Nanobody design against the antitoxin HipB

The target is the antitoxin HipB from Gammaproteobacteria, or possibly one domain of it: MQITSAKMLANAVRDQRKAQKITQSDTAKLVGIKQTTVSAFENMPEGTKVDTLFKLLAALDLELHVQPRNSNTETQNSNQKWNEEW

The starting binder is a nanobody (VHH): QVQLVESGGGLVQAGGSLRLACIASGRSISSYHMAWFRQAPGKEREFVAAISRSGDYTYYGESVKGRFTISRDNAKNTVYLQMNRLKPEDTAVYFCAAREGAFALIGDPEKIDFWGQGTQVTVSS

A model of the two together, with the target as the first chain:
Amino acid sequence: MQITSAKMLANAVRDQRKAQKITQSDTAKLVGIKQTTVSAFENMPEGTKVDTLFKLLAALDLELHVQPRNSNTETQNSNQKWNEEW
Amino acid sequence: QVQLVESGGGLVQAGGSLRLACIASGRSISSYHMAWFRQAPGKEREFVAAISRSGDYTYYGESVKGRFTISRDNAKNTVYLQMNRLKPEDTAVYFCAAREGAFALIGDPEKIDFWGQGTQVTVSS
């Protein structure tokens, strides 16, 4: 999933939390932040400190990957479409 | 499957220290978040401490904060619990625990994937 905004990131993290049936309180507890901080990230992520983001990711066992937009995806997809048409 | 075997338990006087070790076999502990729980006679199993898969985050039960330290050594496939300033109320069987899923749930014993057999710690006054 390509994430290009704070709101997209907040939605993706919330969706991952819910998919694992983890509460905001559970998320906050193990990484030393308040449940209200998790709620604030999920609803208004633009004000969240980067350190808080990484705590949330750690609690949910998520990681970030940084890459250029539209880098290798089109080339790999084209190669795979080519092979499958053969 | 990982197998967890605890060691280092024993009898110690109040104010003393013990270091527990949990040695894993079968798989590397690098795949797991790790925790210690304890159970005193007639009581439910209580969360003691946890350390994340990466080792970057630790969390402690309120009764042990500042006295106990959890650590991991993935090269030795071992998790440690350093217990300082021990009190009689720390007397319990201590269990090593491993979880593959999210760290946020490590404190729930129902969410633990693997348990050790436990080691007895007895603190005399």

The site of interest on HipB comprises the helical residues Gln20, Asp26, Thr27, Lys29, Leu30, Val31, Lys55, Ala58, Ala59 and Leu60, together with the loop residues Lys21, Ile22 and Asp61. Residues are numbered sequentially along each chain, not by an antibody numbering scheme. Nothing here has been measured: all structures and all changes in binding are computed.

Each trial mutates the running best and is compared with it. At first that is the starting nanobody, which the model cannot place on HipB with confidence.

Trial 1. The CDR2 mutation Y57I makes computed binding go down. It replaces an aromatic ring and its hydroxyl with a shorter, branched hydrocarbon. Neither version of the binder has a dependable placement on the target, so the loss cannot be traced to a particular contact. Tyr57 stays.

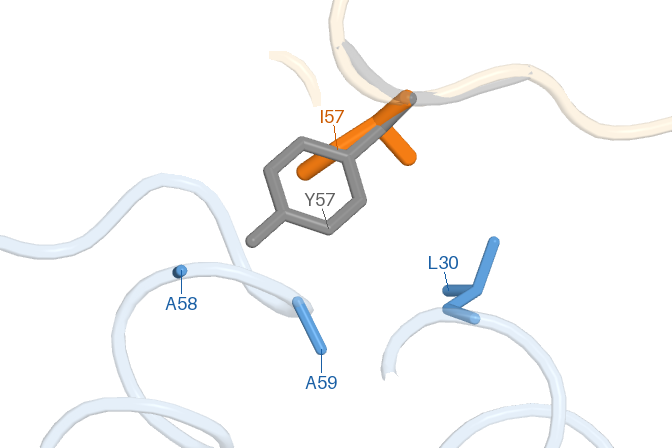
Y57I near target Leu30, Ala58 and Ala59, with the old binder laid onto the new pose, the old side chain in gray, the new one in orange and target residues in blue. Here and below, any dashes link polar atoms that lie close in one sampled model; the description keeps to bonds found in a majority of the models.

Trial 2. With L105G, in CDR3, computed binding goes down. Glycine removes a hydrophobic side chain and gives the backbone more freedom. The binding mode is uncertain before and after, which leaves the cause open, and the mutation is dropped.

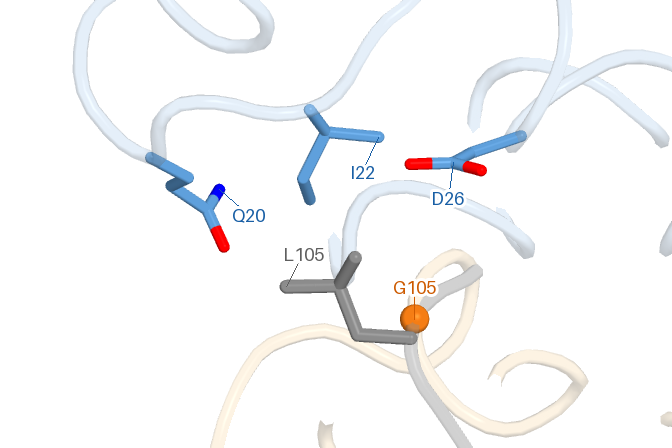
L105G, shown with target Gln20, Ile22 and Asp26.

Trial 3. A104Y, at the neighboring CDR3 position, lowers computed binding. A methyl group becomes a large aromatic side chain, which needs much more room. The nanobody still finds no well-defined position on HipB, and Ala104 is retained.

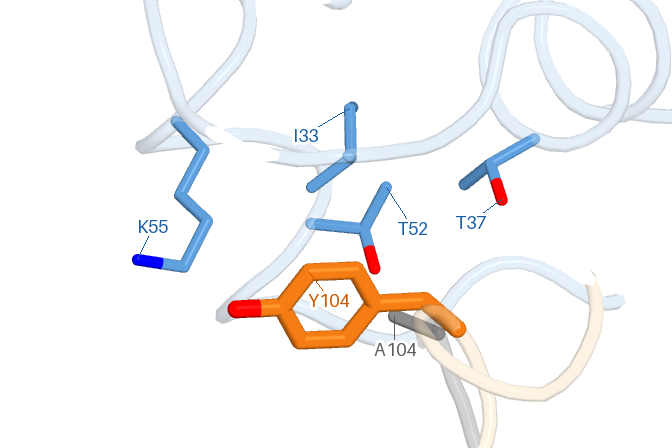
A104Y near target Ile33, Thr37, Thr52 and Lys55, with the old binder laid onto the new pose.

Trial 4. The CDR3 mutation A102Y sends computed binding down. Tyrosine offers more packing surface than alanine, but only a site with space for the ring can use it. With no trustworthy complex to inspect, crowding is only a possibility. The running best is unchanged.

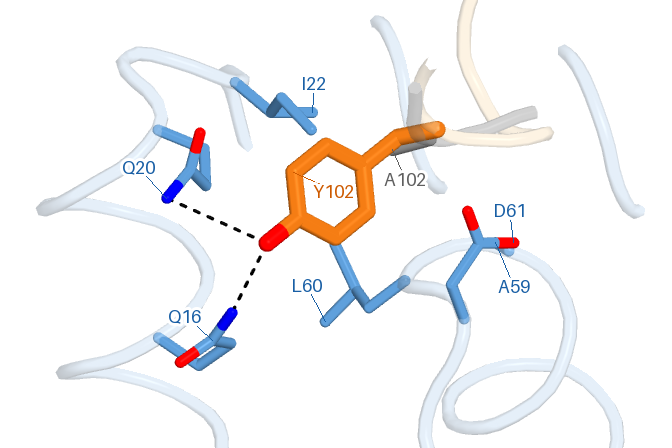
A102Y, shown with target Gln20, Ile22, Leu60 and Asp61.

Trial 5. When A102V and L105F are made together, computed binding falls. Both add hydrophobic bulk to CDR3, yet the docking remains unresolved. Their separate effects cannot be told apart, and neither is kept.

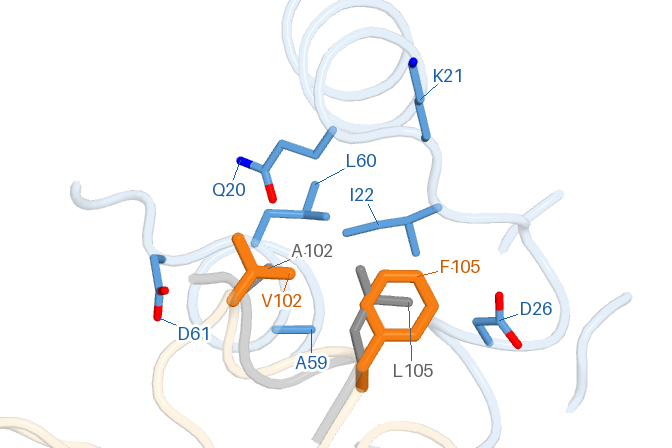
A102V and L105F, shown with target Gln20, Ile22, Asp26 and Leu60.

Trial 6. L105Q takes computed binding down. Glutamine puts a polar amide where the binder had a branched hydrocarbon, but there are no reliable contacts to explain the result. The starting sequence remains the running best.

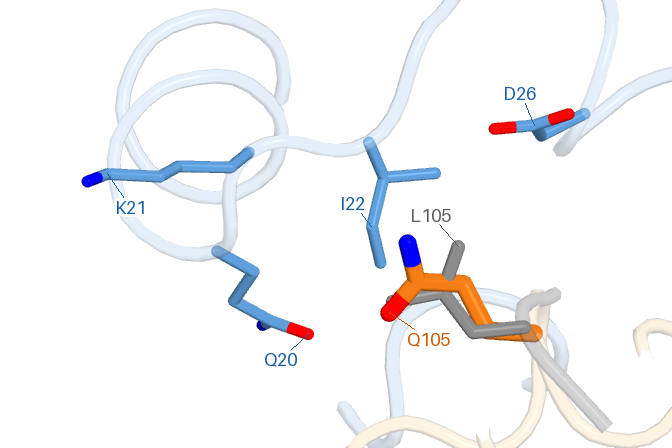
L105Q, shown with target Gln20, Lys21, Ile22 and Asp26.

Trial 7. F103W and G107K are introduced together in CDR3, and computed binding goes up sharply. The nanobody now has a well-defined place on HipB. Its Trp103 packs against target Leu30 and Ala59, and the side chain hydrogen-bonds to the backbone of Leu30. The main chain of Trp103 also hydrogen-bonds to that of Ala59. Tryptophan suits such a spot because it combines a broad nonpolar face with a ring NH donor, which phenylalanine lacks. Binder Lys107 lies near target Lys29, a pairing of like charges that is not helpful in itself. The contacts suggest a role for the tryptophan, but this trial cannot divide the credit. Both mutations enter the running best.

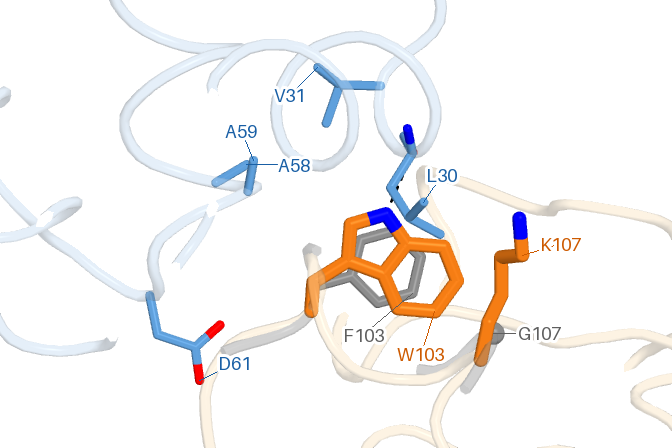
F103W and G107K, shown with target Leu30, Val31, Ala58, Ala59 and Asp61.

Trial 8. Combining Y59M in CDR2 with W103V in CDR3 brings computed binding down steeply. In the running best, binder Tyr59 rests against target Lys29 and Leu30, and Trp103 also leans on Leu30. Methionine has no flat ring, and valine has neither the reach nor the side-chain donor of tryptophan. The model can no longer place the binder securely. Either mutation or both could be responsible, and both are discarded.

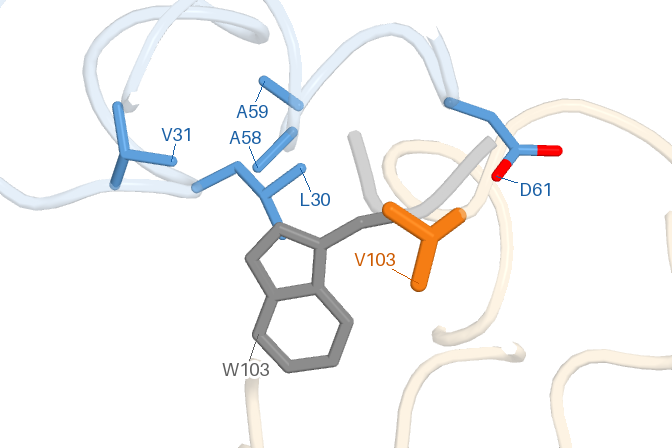
W103V, shown with target Leu30, Val31, Ala58, Ala59 and Asp61.

Trial 9. The CDR2 mutation R53K leaves computed binding essentially level. Binder Arg53 forms a salt bridge with target Asp61, and lysine forms one too. A hydrogen bond also appears between the backbone of binder Trp103 and Asp61, without a net benefit. Either long, positively charged side chain seems able to serve here. The running best keeps Arg53.

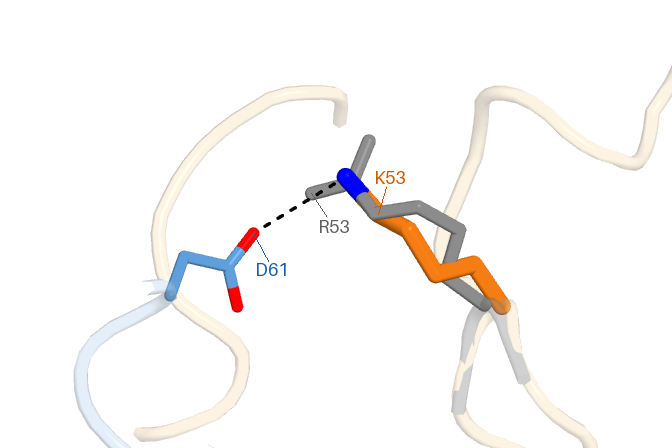
R53K, shown with target Asp61.

Trial 10. A102E causes a large drop in computed binding. Binder Ala102 packs against target Leu60, whereas glutamate touches Gln20 and Ile22 as well, and binder Lys107 gains a salt bridge to target Asp26. These additions do not account for a loss. A plausible reading is that the space suits a small side chain, and that a carboxylate pressed against isoleucine and leucine also gives up water without finding a countercharge. More contact need not mean a better fit, and Ala102 stays.

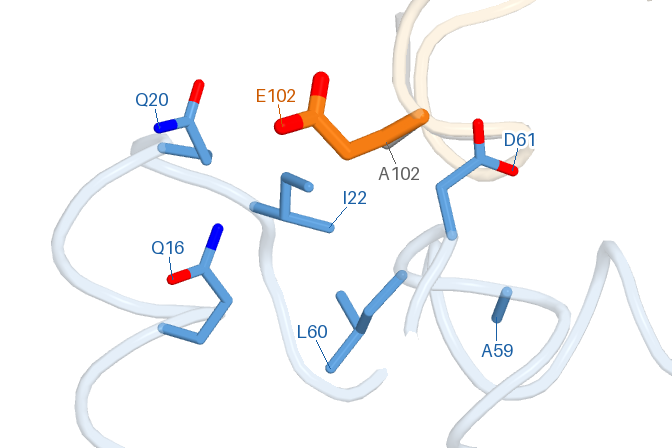
A102E, shown with target Gln20, Ile22, Leu60 and Asp61.

Trial 11. With G101F in CDR3, computed binding goes far down. Glycine and phenylalanine both only graze target Asp61, so the contacts offer no explanation. The loop may need a backbone shape that glycine adopts easily, or it may have no room for a ring. Gly101 is retained.

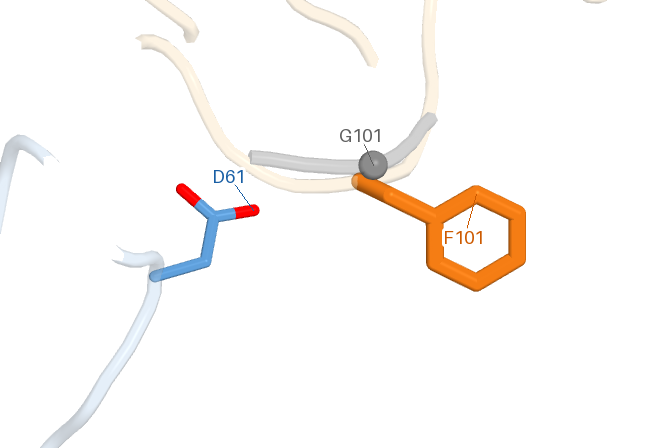
G101F, shown with target Asp61.

Trial 12. The pair Y57F and W103F lowers computed binding greatly. Binder Tyr57 had packed against target Val31, Lys55 and Ala58, and Trp103 against Leu30 and Ala59. Both positions remain aromatic, but the first loses its hydroxyl and the second its larger ring and NH donor. The complex becomes too uncertain to interpret. Keeping aromatic character is evidently not enough for at least one of these positions, and the pair is dropped.

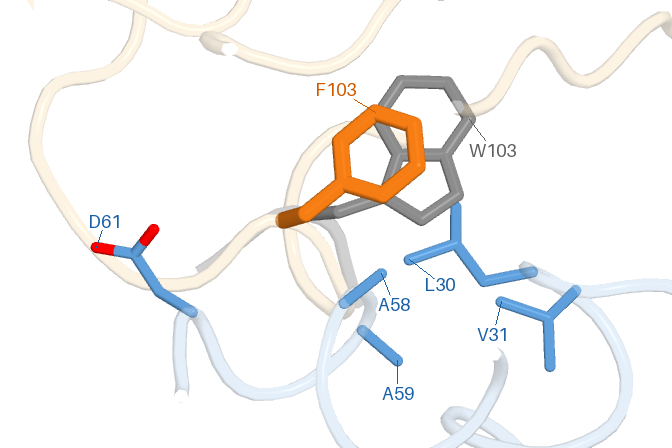
W103F, shown with target Leu30, Val31, Ala58, Ala59 and Asp61.

Trial 13. W103R, made alone, drives computed binding sharply down. The binder loses its defined placement, so the packing and hydrogen bonds around target Leu30 and Ala59 can no longer be assigned. Arginine is large and can donate hydrogen bonds, but it is flexible and charged. The site appears to prefer a donor carried on a rigid, mostly nonpolar ring. Trp103 stays.

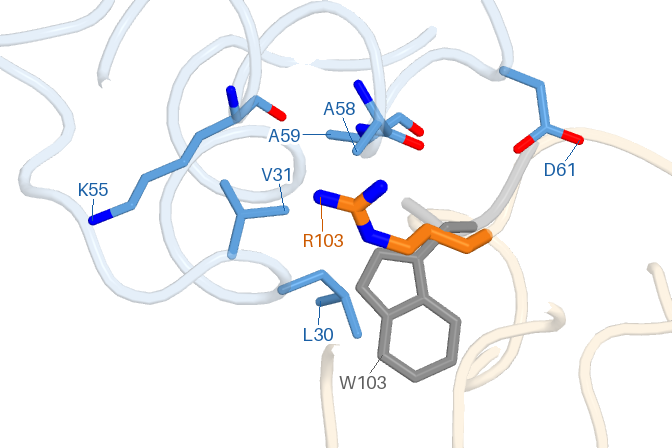
W103R near target Leu30, Val31, Ala59 and Asp61, with the variant laid onto the earlier design's pose.

Trial 14. Computed binding goes down heavily with A102M. Alanine had fitted against target Leu60, but with methionine no reliable docking is found. Methionine is uncharged and usually a good partner for leucine, so the charge of glutamate in trial 10 is unlikely to be the whole problem at this position. Size is the simpler shared explanation, and the mutation is not kept.

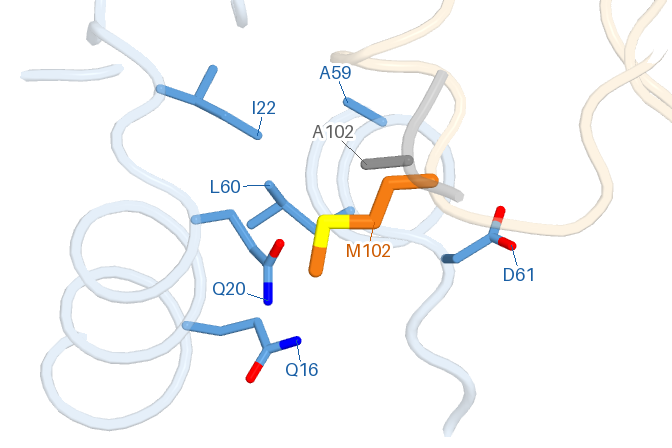
A102M, shown with target Gln20, Ile22, Ala59 and Leu60.

Trial 15. R99S, near the beginning of CDR3, makes computed binding go up. Neither arginine nor serine keeps up a contact with HipB. Elsewhere, the backbone of binder Trp103 gains a hydrogen bond to target Asp61, and binder Lys107 gains a salt bridge to target Asp26. Each appeared in an earlier trial without an overall gain, so neither guarantees one. The effect is presumably indirect: removing a long, charged side chain may let the loop settle better. Ser99 is carried forward.

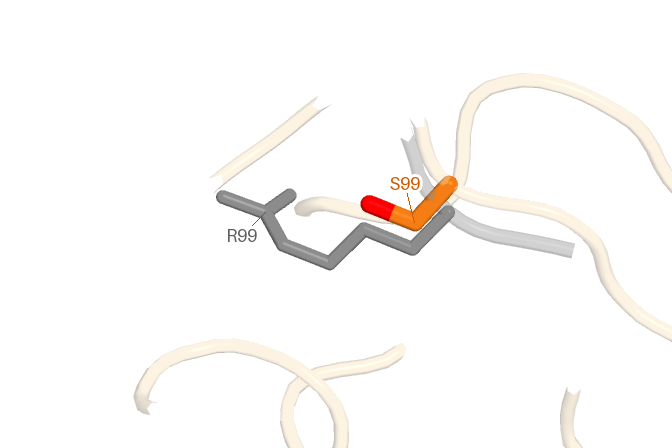
R99S, with no target residue close enough to be drawn.

Trial 16. L105G is tried on the present running best, and computed binding rises. Binder Leu105 had packed against target Ile22, which glycine hardly reaches. In exchange, the backbone of binder Ala102 hydrogen-bonds to target Gln20, and binder Ala104 packs against target Thr27. Less bulk or a freer backbone probably lets these neighbors sit more snugly. The same mutation lowered computed binding in trial 2, when the binder had no settled placement, so its value seems to depend on the rest of the loop. Gly105 joins the running best.

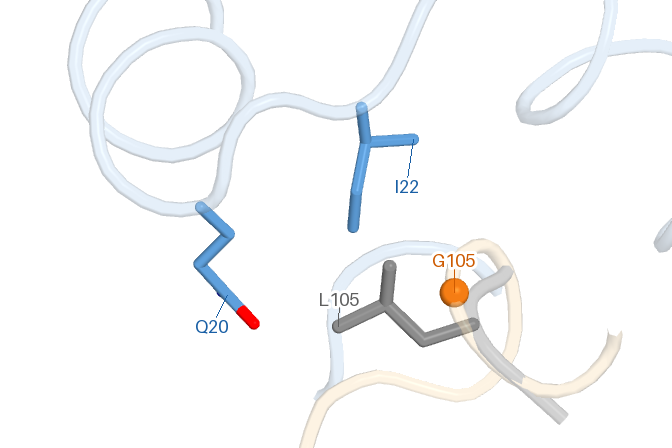
L105G, shown with target Gln20 and Ile22.

Trial 17. A102F produces a steep fall in computed binding. Binder Ala102 had both packed against target Leu60 and made the backbone hydrogen bond to Gln20, whereas the phenylalanine variant cannot be positioned with confidence. Every replacement tried here is larger than alanine, and each has come with a decline, although valine was not tested alone. This pattern points to a tight space, and alanine is kept.

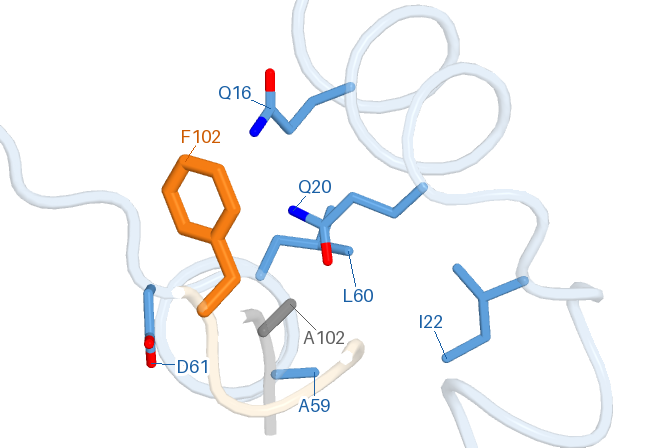
A102F, shown with target Gln20, Ile22, Ala59 and Leu60.

Trial 18. W103F, this time on its own, sends computed binding far down. Phenylalanine still packs against target Leu30 and preserves the main-chain hydrogen bonds to Ala59 and Asp61. It loses the side-chain hydrogen bond to the Leu30 backbone and the packing on Ala59. Because Lys107 remains in the binder, this trial isolates the contribution of the tryptophan. Its ring NH and wider surface are the likely reasons for the difference, though they cannot be weighed separately. Trp103 is retained.

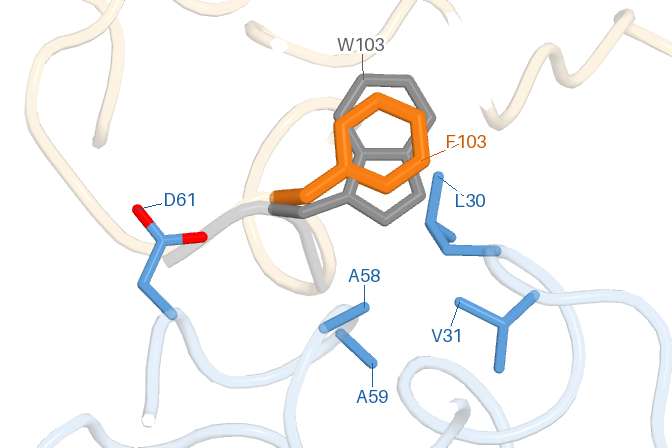
W103F, shown with target Leu30, Val31, Ala58, Ala59 and Asp61.

Trial 19. With R53T, computed binding goes down by a wide margin. Threonine is short and neutral, so it cannot replace the salt bridge from binder Arg53 to target Asp61, and the placement of the whole binder becomes doubtful. Since lysine was tolerated in trial 9, the requirement appears to be a positive charge with enough reach. The running best is unchanged.

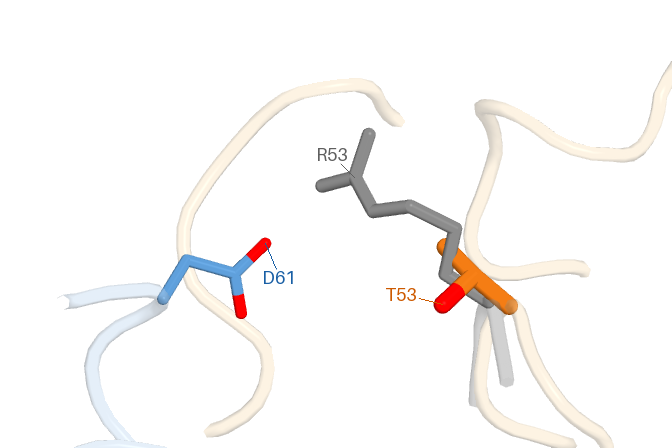
R53T near target Asp61, with the variant laid onto the earlier design's pose.

The best design overall comes from trial 16 and carries R99S, F103W, L105G and G107K, all in CDR3. Its computed binding is far above that of the start, and its interface is predicted with confidence.

Its sequence is: QVQLVESGGGLVQAGGSLRLACIASGRSISSYHMAWFRQAPGKEREFVAAISRSGDYTYYGESVKGRFTISRDNAKNTVYLQMNRLKPEDTAVYFCAASEGAWAGIKDPEKIDFWGQGTQVTVSS

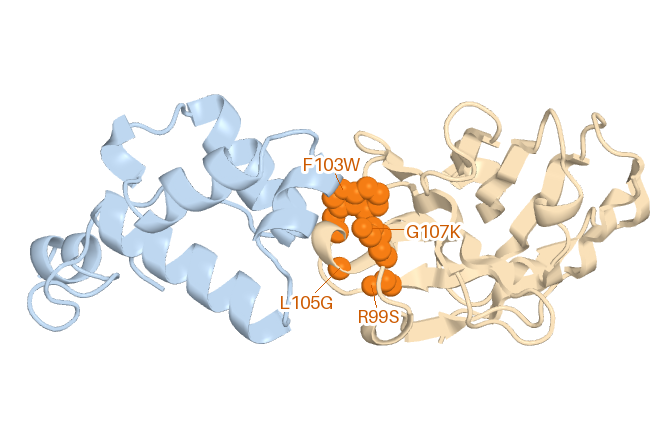
The whole final complex, with the target in pale blue, the binder in pale orange and the side chains that differ from the start as orange spheres.

Against this face of HipB, the predictions favor a tryptophan at binder position 103, packing on target Leu30 and Ala59 and hydrogen-bonding to the Leu30 backbone. They favor small residues around it. Binder Ala102 fits against target Leu60 while its backbone bonds to Gln20, and Ala104 packs on target Ile22, Thr27 and Ala59 and pairs with the Ala59 backbone. Glycine is preferred to phenylalanine at 101, and in the docked loop Ser99 and Gly105 are favored over arginine and leucine.

The predictions also favor a long, positive side chain at binder position 53, either arginine or lysine, to meet target Asp61, which binder His33 also contacts through a hydrogen bond and packing. Binder Tyr57 covers target Val31 and Ala58, Tyr59 covers Lys29 and Leu30, and Ile106 adds packing on Leu30. Binder Lys107 also touches Leu30 and forms a salt bridge with target Asp26, despite the nearby Lys29. None of His33, Tyr57, Tyr59, Ile106 or Lys107 has been varied alone in the docked binder, so their individual importance is less certain. The changes to avoid, by these predictions, are added bulk at 101 or 102, a smaller ring or a charged side chain at 103, and a short, neutral residue at 53.